# A nanobody against a C-type lysozyme inhibitor domain

The target was a C-type lysozyme inhibitor domain-containing protein from Alphaproteobacteria, and the sequence shown may be a single domain of it.

Target: MRTPEIRSLFQNALLLAAASYLLAGCDELTRFTQERYECGNNPNGLVEIDFREFKKGSEAAVTFTDETIKMPIIESSDERFTLASQGLIVRVDRGSGTIRLTRGTSYRNVKCKKSKFRM

Its site spanned several strands and their connecting loops, mixing acidic and basic side chains with small polar and nonpolar ones. The binder was a 119-residue nanobody, numbered here sequentially rather than by an antibody scheme.

Starting binder: QVQLQESGGGLVQAGGSLRLSCAASGIILSANNAAWYRQTPGKQRERIAIITRGGTAGYVDSVKGRFTISRDDAKNTMYLQMNSLIPEDTAVYYCNLRTLSGRRIDDFWGRGTQVTVSS

Predicted structure:
Amino acid sequence: MRTPEIRSLFQNALLLAAASYLLAGCDELTRFTQERYECGNNPNGLVEIDFREFKKGSEAAVTFTDETIKMPIIESSDERFTLASQGLIVRVDRGSGTIRLTRGTSYRNVKCKKSKFRM
Amino acid sequence: QVQLQESGGGLVQAGGSLRLSCAASGIILSANNAAWYRQTPGKQRERIAIITRGGTAGYVDSVKGRFTISRDDAKNTMYLQMNSLIPEDTAVYYCNLRTLSGRRIDDFWGRGTQVTVSS
């Protein structure tokens, strides 16, 4: 009884560490929530924006009808993502799914559907 | 191993229709963004239609209203319905799958199928 209890405490510590590692591993396998914005037919040709990571400096995939480009996140908050590359600014309202595409002094809004995924 | 097999190409009169098929094996088509590209001699391959894994379709202006991309998940097959064909549609048509596994983007390509539109 006492020897099994001592082994049980040690085994419980190993199981807790293994469970913590497995839970962390499961979190890594499932990953944090991915966000995707799917845009219906629109004159700007924007089809999808796919966020696999949310922090500033990470890249999102921006899919137009004729090309897909990676754009760095330059602002990230609970309310908004901002992407910028080569004279294009993409501002994502995370609450409404409205995407603002800006080039120079001109902008267009595109209404898109937000989806969240476990990875 | 991943394989994409195009079929349905051929010779057709202007104003006619063709349906291209892309059968996928070794990869789940509906779990990835899928697209049709075409290439004429001396030009770069261009994307003309895309269907996202969420089912959103997008088209370049030159084919919008005439071409329809779709997929049959049970058959693991993507289609391009091509109506009102014109001689300018003459090209080799390629199917493409773009995987979005984590931060990595990989492209898989078929071997292509020739479409020739006679006047």
């Amino acid at each position: 009884m006492r020897t099994p209890e001592i082994r049980s405490l040690f085994q419980n510590a190993l199981l807790l560490a293994a469970a913590s590692y497995l839970l962390a591993g499961c979190d890594e396998l499932t990953r944090f929530t991915q966000e995707r914005y799917e845009c219906g037919n629109n004159p700007n040709g924007l089809v999808e924006i796919d966020f696999r990571e949310f922090k500033k400096g990470s890249e999102a995939a921006v899919t137009f009808t004729d090309e897909t480009i990676k754009m760095p996140i330059i602002e990230s908050s609970d309310e908004r993502f901002t992407l910028a590359s080569q004279g294009l600014i993409v501002r994502v309202d995370r609450g409404s799914g409205t995407i603002r595409l800006t080039r120079g002094t001109s902008y267009r809004n595109v209404k898109c559907k937000k989806s969240k995924f476990r990875m | 191993q991943v394989q994409l097999q195009e079929s349905g190409g051929g010779l057709v009169q202007a104003g006619g229709s063709l349906r291209l098929s892309c059968a996928a094996s070794g990869i789940i088509l509906s779990a990835n963004n899928a697209a049709w590209y075409r290439q004429t001699p001396g030009k770069q391959r261009e994307r003309i239609a895309i269907i996202t894994r969420g089912g959103t379709a997008g088209y370049v202006d030159s084919v919008k209203g005439r071409f329809t991309i779709s997929r049959d998940d049970a058959k693991n097959t993507m289609y391009l319905q091509m109506n009102s064909l014109i001689p300018e549609d003459t090209a080799v048509y390629y199917c493409n799958l773009r995987t979005l596994s984590g931060r990595r983007i990989d492209d898989f390509w078929g071997r292509g199928t020739q479409v020739t539109v006679s006047s």

Every structure and outcome here was computed, and none rests on a binding measurement.

At the start, binder N33 in CDR1 hydrogen-bonded to target E48. In CDR2, binder I50 lay against target V47, and binder R53 formed a salt bridge with target D50. Framework residues R47 and V60 met the target around D66, while CDR3 reached target R52, E53 and K70. Each variant was made from the incumbent, the best design up to that point, and compared with it.

(1) A31G in CDR1, combined with R98T in CDR3, outperformed the starting design in silico. Binder position 31 had no steady target contact before or after, and position 98 lost only a glancing approach to target T68. The contacts did not explain the gain, and neither mutation could be credited alone. Both were carried forward.

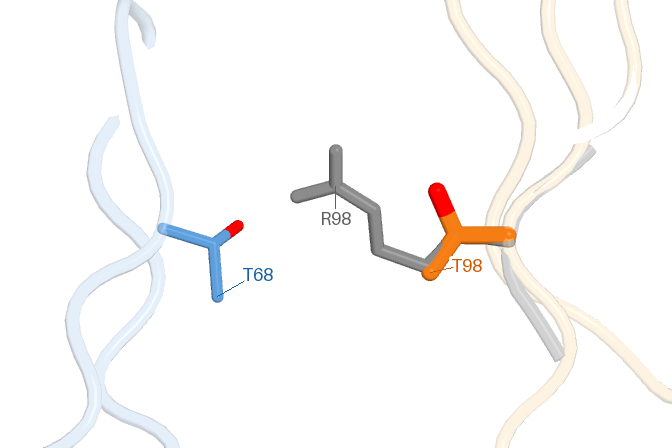
R98T beside target T68, with the old side chain gray, the new one orange and target residues blue. Throughout, dashed lines are the polar contacts of just the one model drawn; the text counts only contacts that most of the models share.

(2) R103A in CDR3 increased predicted affinity and was retained. The arginine had formed a salt bridge with target E53, whereas alanine settled against target E59. Binder I105 gained contact with target A61, although binder T52 and L100 lost their contacts with target E48 and R52, respectively. A compact side chain may have seated the loop well enough to outweigh the lost ion pair.

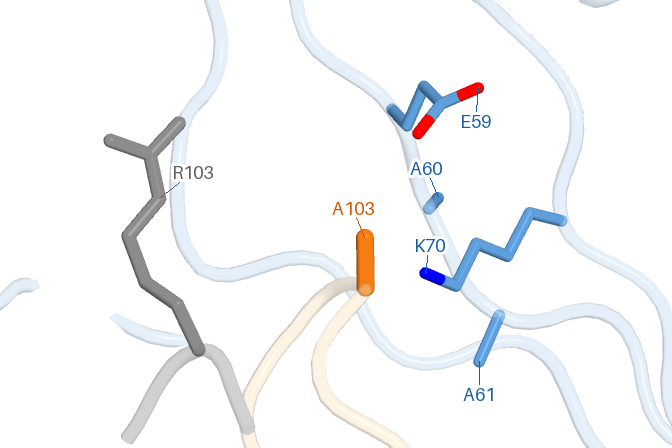
R103A with target E59, A60, A61 and K70, the old binder laid onto the new pose.

(3) G58D in CDR2 was expected to reduce affinity sharply. The binder's glycine had only grazed target T65, and with aspartate the complex could not be modelled reliably. A carboxylate is costly to strip of water and may have found no compensating partner here. The incumbent stayed.

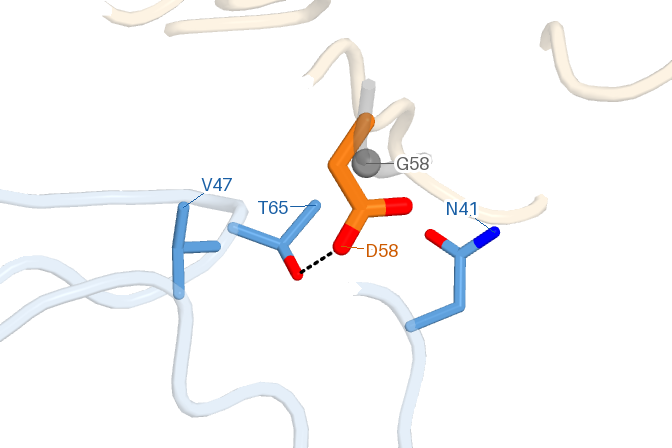
G58D with target N41, V47 and T65.

(4) With I105H in CDR3, predicted affinity decreased, and the variant was dropped. Histidine kept the isoleucine's contacts with target A61 and K70, reached target R52 and hydrogen-bonded to target D50. However, the pose shifted and binder A103 left target E59. The polar ring apparently made its new contacts at the expense of the overall fit.

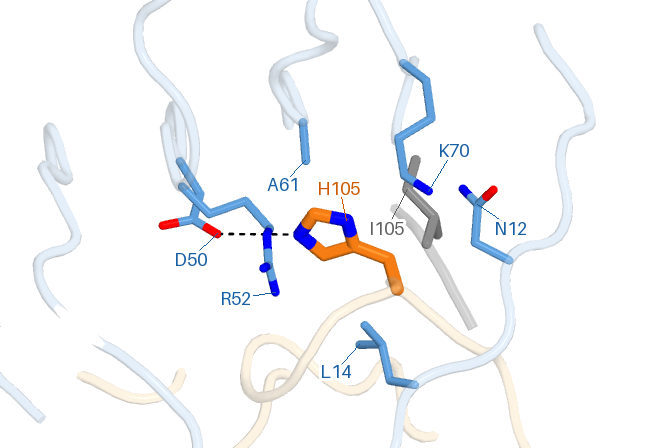
I105H with target D50, R52, A61 and K70, the old binder laid onto the new pose.

(5) T52G in CDR2 was expected to enhance affinity and joined the incumbent. By then the threonine only brushed target E38 and V47, and glycine remained marginally near V47. The gains lay elsewhere: binder I50 met target T65, binder T56 met target G40, and binder L100 met target D50. Removing the side chain probably let these surfaces draw closer.

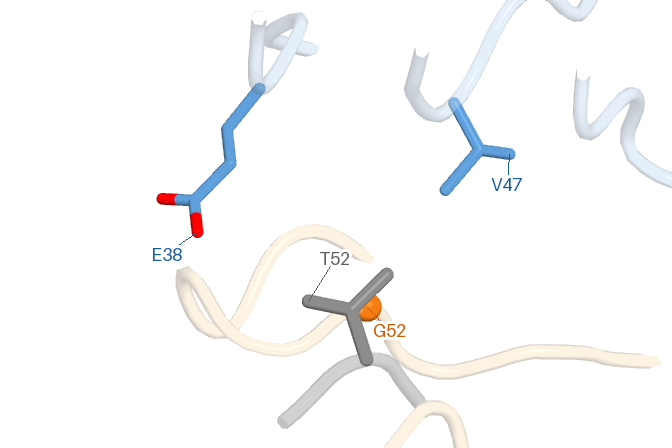
T52G with target E38 and V47.

(6) I50W in CDR2 together with G102T in CDR3 underperformed badly in silico and was discarded. Binder I50 had rested on target V47 and T65, and binder G102 had shared a main-chain hydrogen bond with target A61. The variant yielded no dependable pose. Either the bulky indole or the branched threonine could have crowded a close contact.

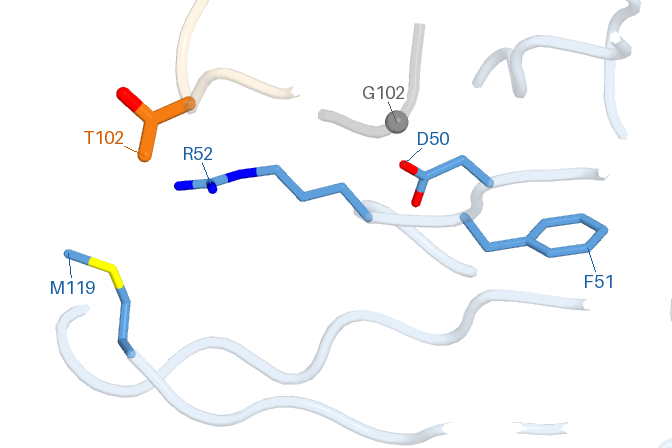
G102T with target D50, F51 and R52, the variant laid onto the earlier design's pose.

(7) A103V in CDR3 caused a large drop in predicted affinity. The incumbent's alanine fitted against target E59, A60 and K70, but valine only skimmed target E53, E59 and K70. Hydrogen bonds from binder S101 to target R52 and from binder G102 to target A61 disappeared. The branched side chain seemed to push the loop away, and alanine was kept.

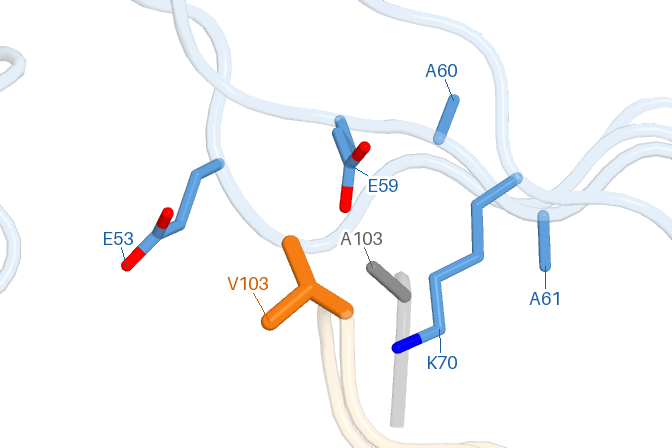
A103V with target E53, E59, A60, A61 and K70.

(8) R53K and Y59N, both in CDR2, were together expected to hurt, and neither was adopted. Binder R53 had bridged target E48 and D50 despite lying against the like-charged target R36. Lysine kept the E48 salt bridge but lost D50, perhaps because its amine spans less than a guanidinium group. Binder position 59 stayed at the fringe of target T65, and a new hydrogen bond from the backbone of binder A57 to target N41 did not compensate.

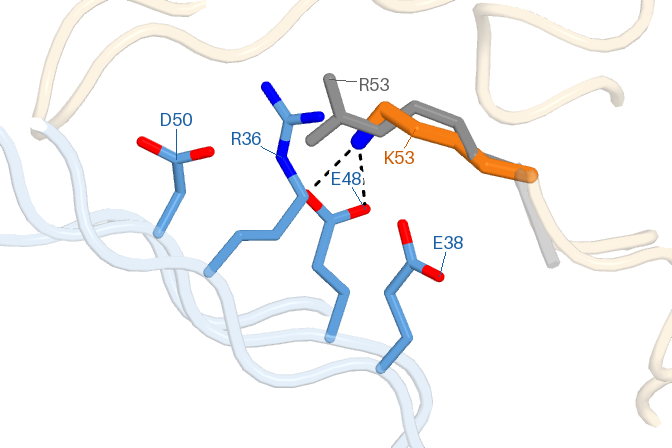
R53K with target R36, E38, E48 and D50.

(9) R53N in CDR2 with S101D in CDR3 underperformed the incumbent in silico and was set aside. Asparagine exchanged the arginine's salt bridges for hydrogen bonds to target R36 and E48, while aspartate turned the serine's hydrogen bond to target R52 into a salt bridge. Binder G31, N33 and I50 gained contacts, but binder V60, G102 and A103 lost theirs with target D66, A61 and E59, respectively. The rearrangement could not be assigned to either mutation.

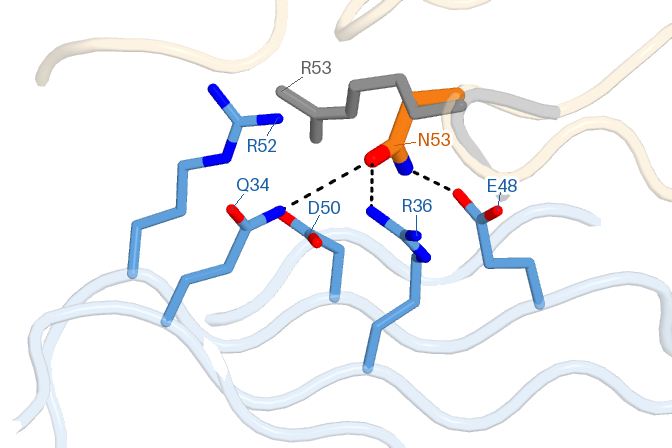
R53N with target Q34, R36, E48, D50 and R52, the old binder laid onto the new pose.

(10) Predicted affinity fell with A103D in CDR3. The alanine's snug fit against target E59, A60 and K70 gave way to a backbone hydrogen bond with K70, and the new carboxylate lay close to that of E59. Charge repulsion and lost packing were plausible causes. The incumbent was unchanged.

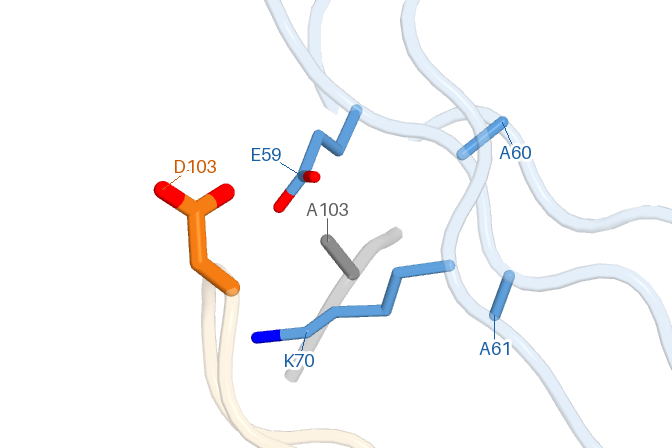
A103D with target E59, A60, A61 and K70.

(11) N33R in CDR1 plus L100K in CDR3 was expected to hurt severely. Binder N33 had hydrogen-bonded to target E48, and binder L100 had covered target E48, D50 and A61. Although acidic partners were nearby, no credible complex emerged, and the pair was rejected. One or both long cationic side chains may have lacked room.

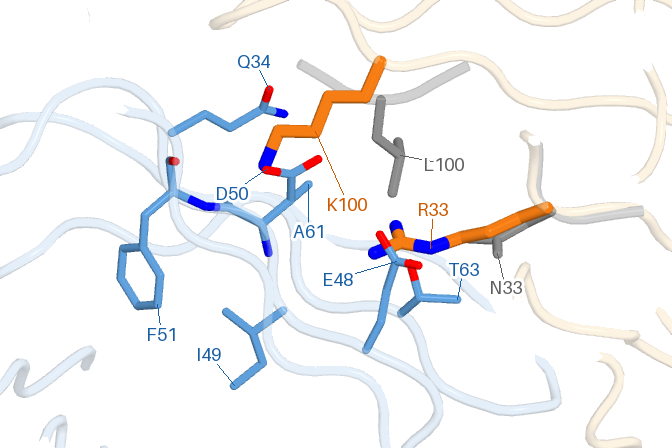
L100K and N33R with target E48, D50, A61 and T63, the variant laid onto the earlier design's pose.

(12) A103G in CDR3 fell far short of the incumbent in silico and was not kept. Without the methyl group, contact with target E59 and A60 vanished and that with K70 became faint. The backbone of binder L100 gained a hydrogen bond to target R52, but binder V60, S101 and G102 all lost contacts. Alanine evidently supplied packing, and perhaps loop rigidity, that glycine could not.

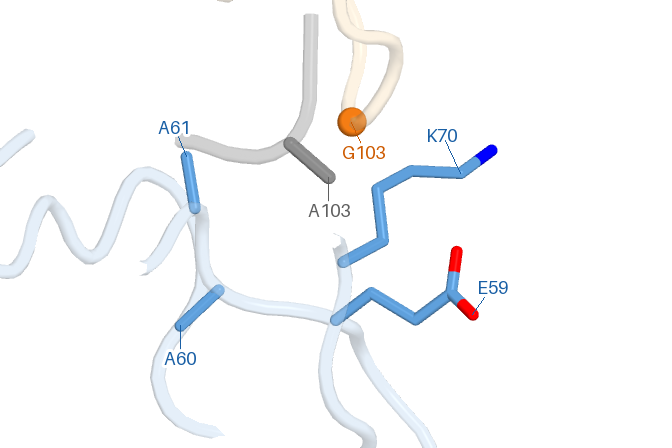
A103G with target E59, A60, A61 and K70.

(13) G58M in CDR2 with L100V in CDR3 raised predicted affinity, and the variant became the incumbent. Where glycine had scarcely reached target T65, methionine lay across target G45, L46, V47 and T65. Valine kept only D50 of the leucine's target partners. Binder I105 gained target T68, and binder A103 lost target A60. Filling a largely nonpolar patch with a flexible, uncharged side chain was an attractive explanation, but neither mutation was tested alone.

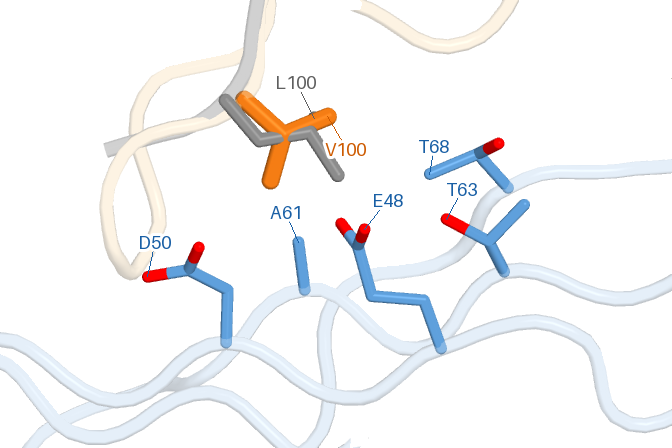
L100V with target E48, D50, A61, T63 and T68.

(14) For G52F in CDR2, predicted affinity decreased steeply, so glycine remained. It had sat just within reach of target V47, whereas the phenylalanine variant could not be placed with confidence. Given the earlier gain on removing threonine, this position appeared to have little room for a side chain.

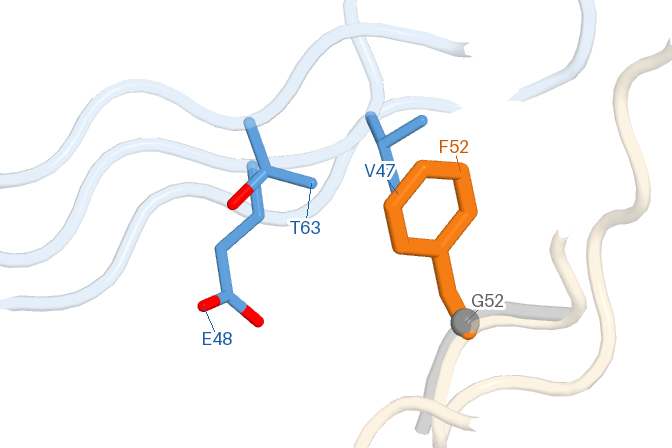
G52F with target V47, E48 and T63, the variant laid onto the earlier design's pose.

(15) I105L in CDR3 left predicted affinity essentially unchanged, and isoleucine was retained. Leucine preserved the contacts with target T68 and K70 but not A61. Binder R47 gained a hydrogen bond to the backbone of target T65, while binder N33 lost its bond to target E48. Either aliphatic shape seemed acceptable here.

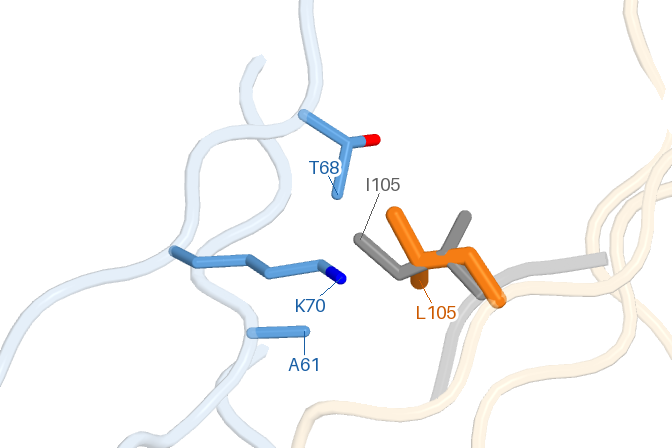
I105L with target A61, T68 and K70.

(16) G54R in CDR2 was expected to weaken binding greatly and was discarded. The glycine had only a slight contact with target E38, and arginine gave no trustworthy pose despite that potential salt-bridge partner. The cause was unclear, though the loop may have needed glycine's small size or backbone freedom.

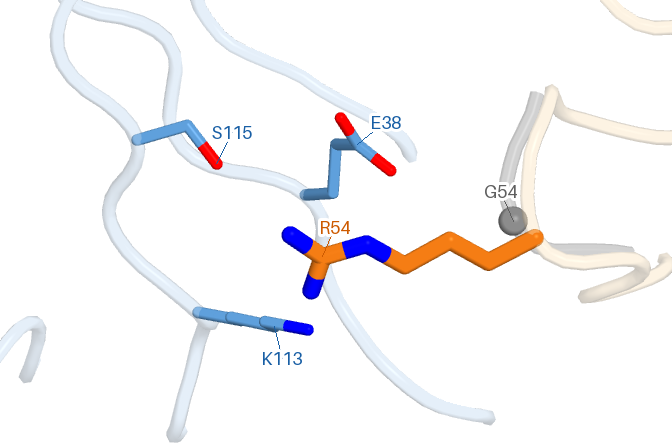
G54R with target E38, K113 and S115, the variant laid onto the earlier design's pose.

(17) S101T and G102N, adjacent in CDR3, together underperformed in silico, leaving the incumbent in place. Binder S101 had hydrogen-bonded to target R52, and the backbone of binder G102 to target D50 and A61. Their replacements merely grazed R52. Binder V100 traded target D50 for R52 and A61, and binder R53 added packing against target E48. The lost hydrogen bonds probably mattered more, although the mutations were not separated.

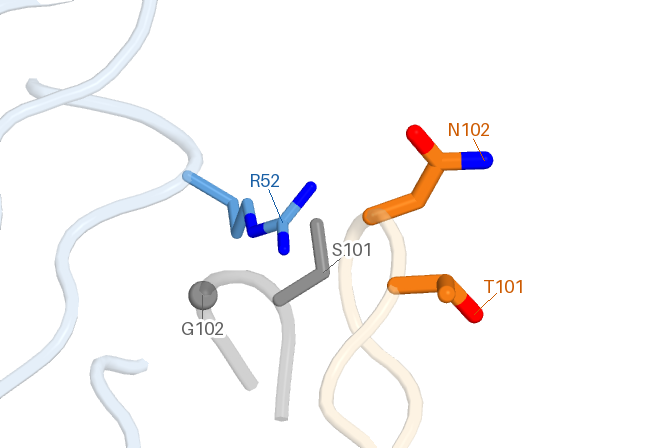
G102N and S101T with target R52, the old binder laid onto the new pose.

(18) R53K in CDR2, this time alone, lowered predicted affinity drastically and was rejected. Arginine had paired with target E48 and D50 while resting against target R36, but lysine produced no convincing pose. As variant 8 had suggested, positive charge alone seemed insufficient without the reach and geometry of the guanidinium group.

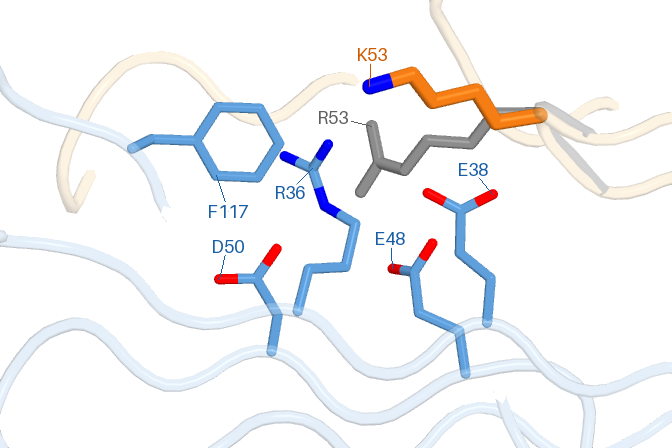
R53K with target R36, E38, E48 and D50, the variant laid onto the earlier design's pose.

The best design overall was variant 13, carrying A31G, T52G, G58M, R98T, L100V and R103A. It far outperformed the starting design in silico, and its interface was modelled with confidence.

Final binder: QVQLQESGGGLVQAGGSLRLSCAASGIILSGNNAAWYRQTPGKQRERIAIIGRGGTAMYVDSVKGRFTISRDDAKNTMYLQMNSLIPEDTAVYYCNLTTVSGARIDDFWGRGTQVTVSS

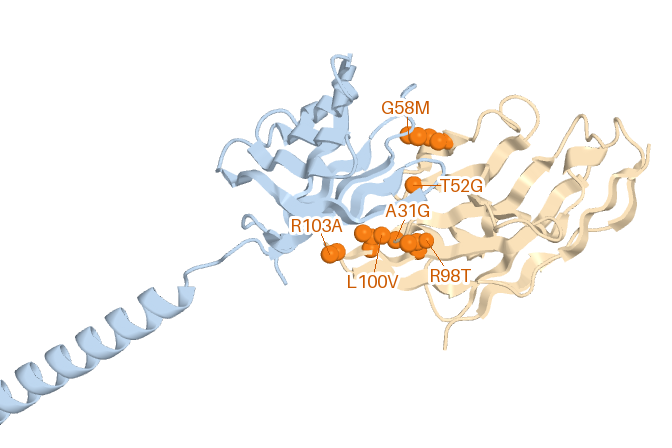
The whole final complex, with the target pale blue, the binder pale orange and side chains that differ from the start as orange spheres.

For this target, the predictions favored arginine at binder position 53, spanning target E48 and D50, with binder N33 also bonded to E48. They favored glycine at binder positions 52 and 54. Binder I50 and M58 covered the patch around target V47 and T65, although methionine's advantage was seen only alongside V100, which lay against target D50. Framework residues R47 and V60 held the target's F64 to T68 segment but were never varied.

In CDR3, the predictions favored a close-fitting loop: S101 bonded to target R52, the G102 backbone bonded to target D50 and A61, alanine at 103 beside target E59, and isoleucine or leucine at 105 against target T68 and K70.

The binder substitutions to avoid, by these predictions, were bulk at 52, lysine at 53, arginine at 54, aspartate at 58, histidine at 105, and every tested alternative to alanine at 103. Larger or charged replacements at 33, 50, 100, 101 and 102 were disfavored only in pairs, so their individual costs remained uncertain. Overall, close fit and preserved backbone hydrogen bonds were expected to help more than added charge.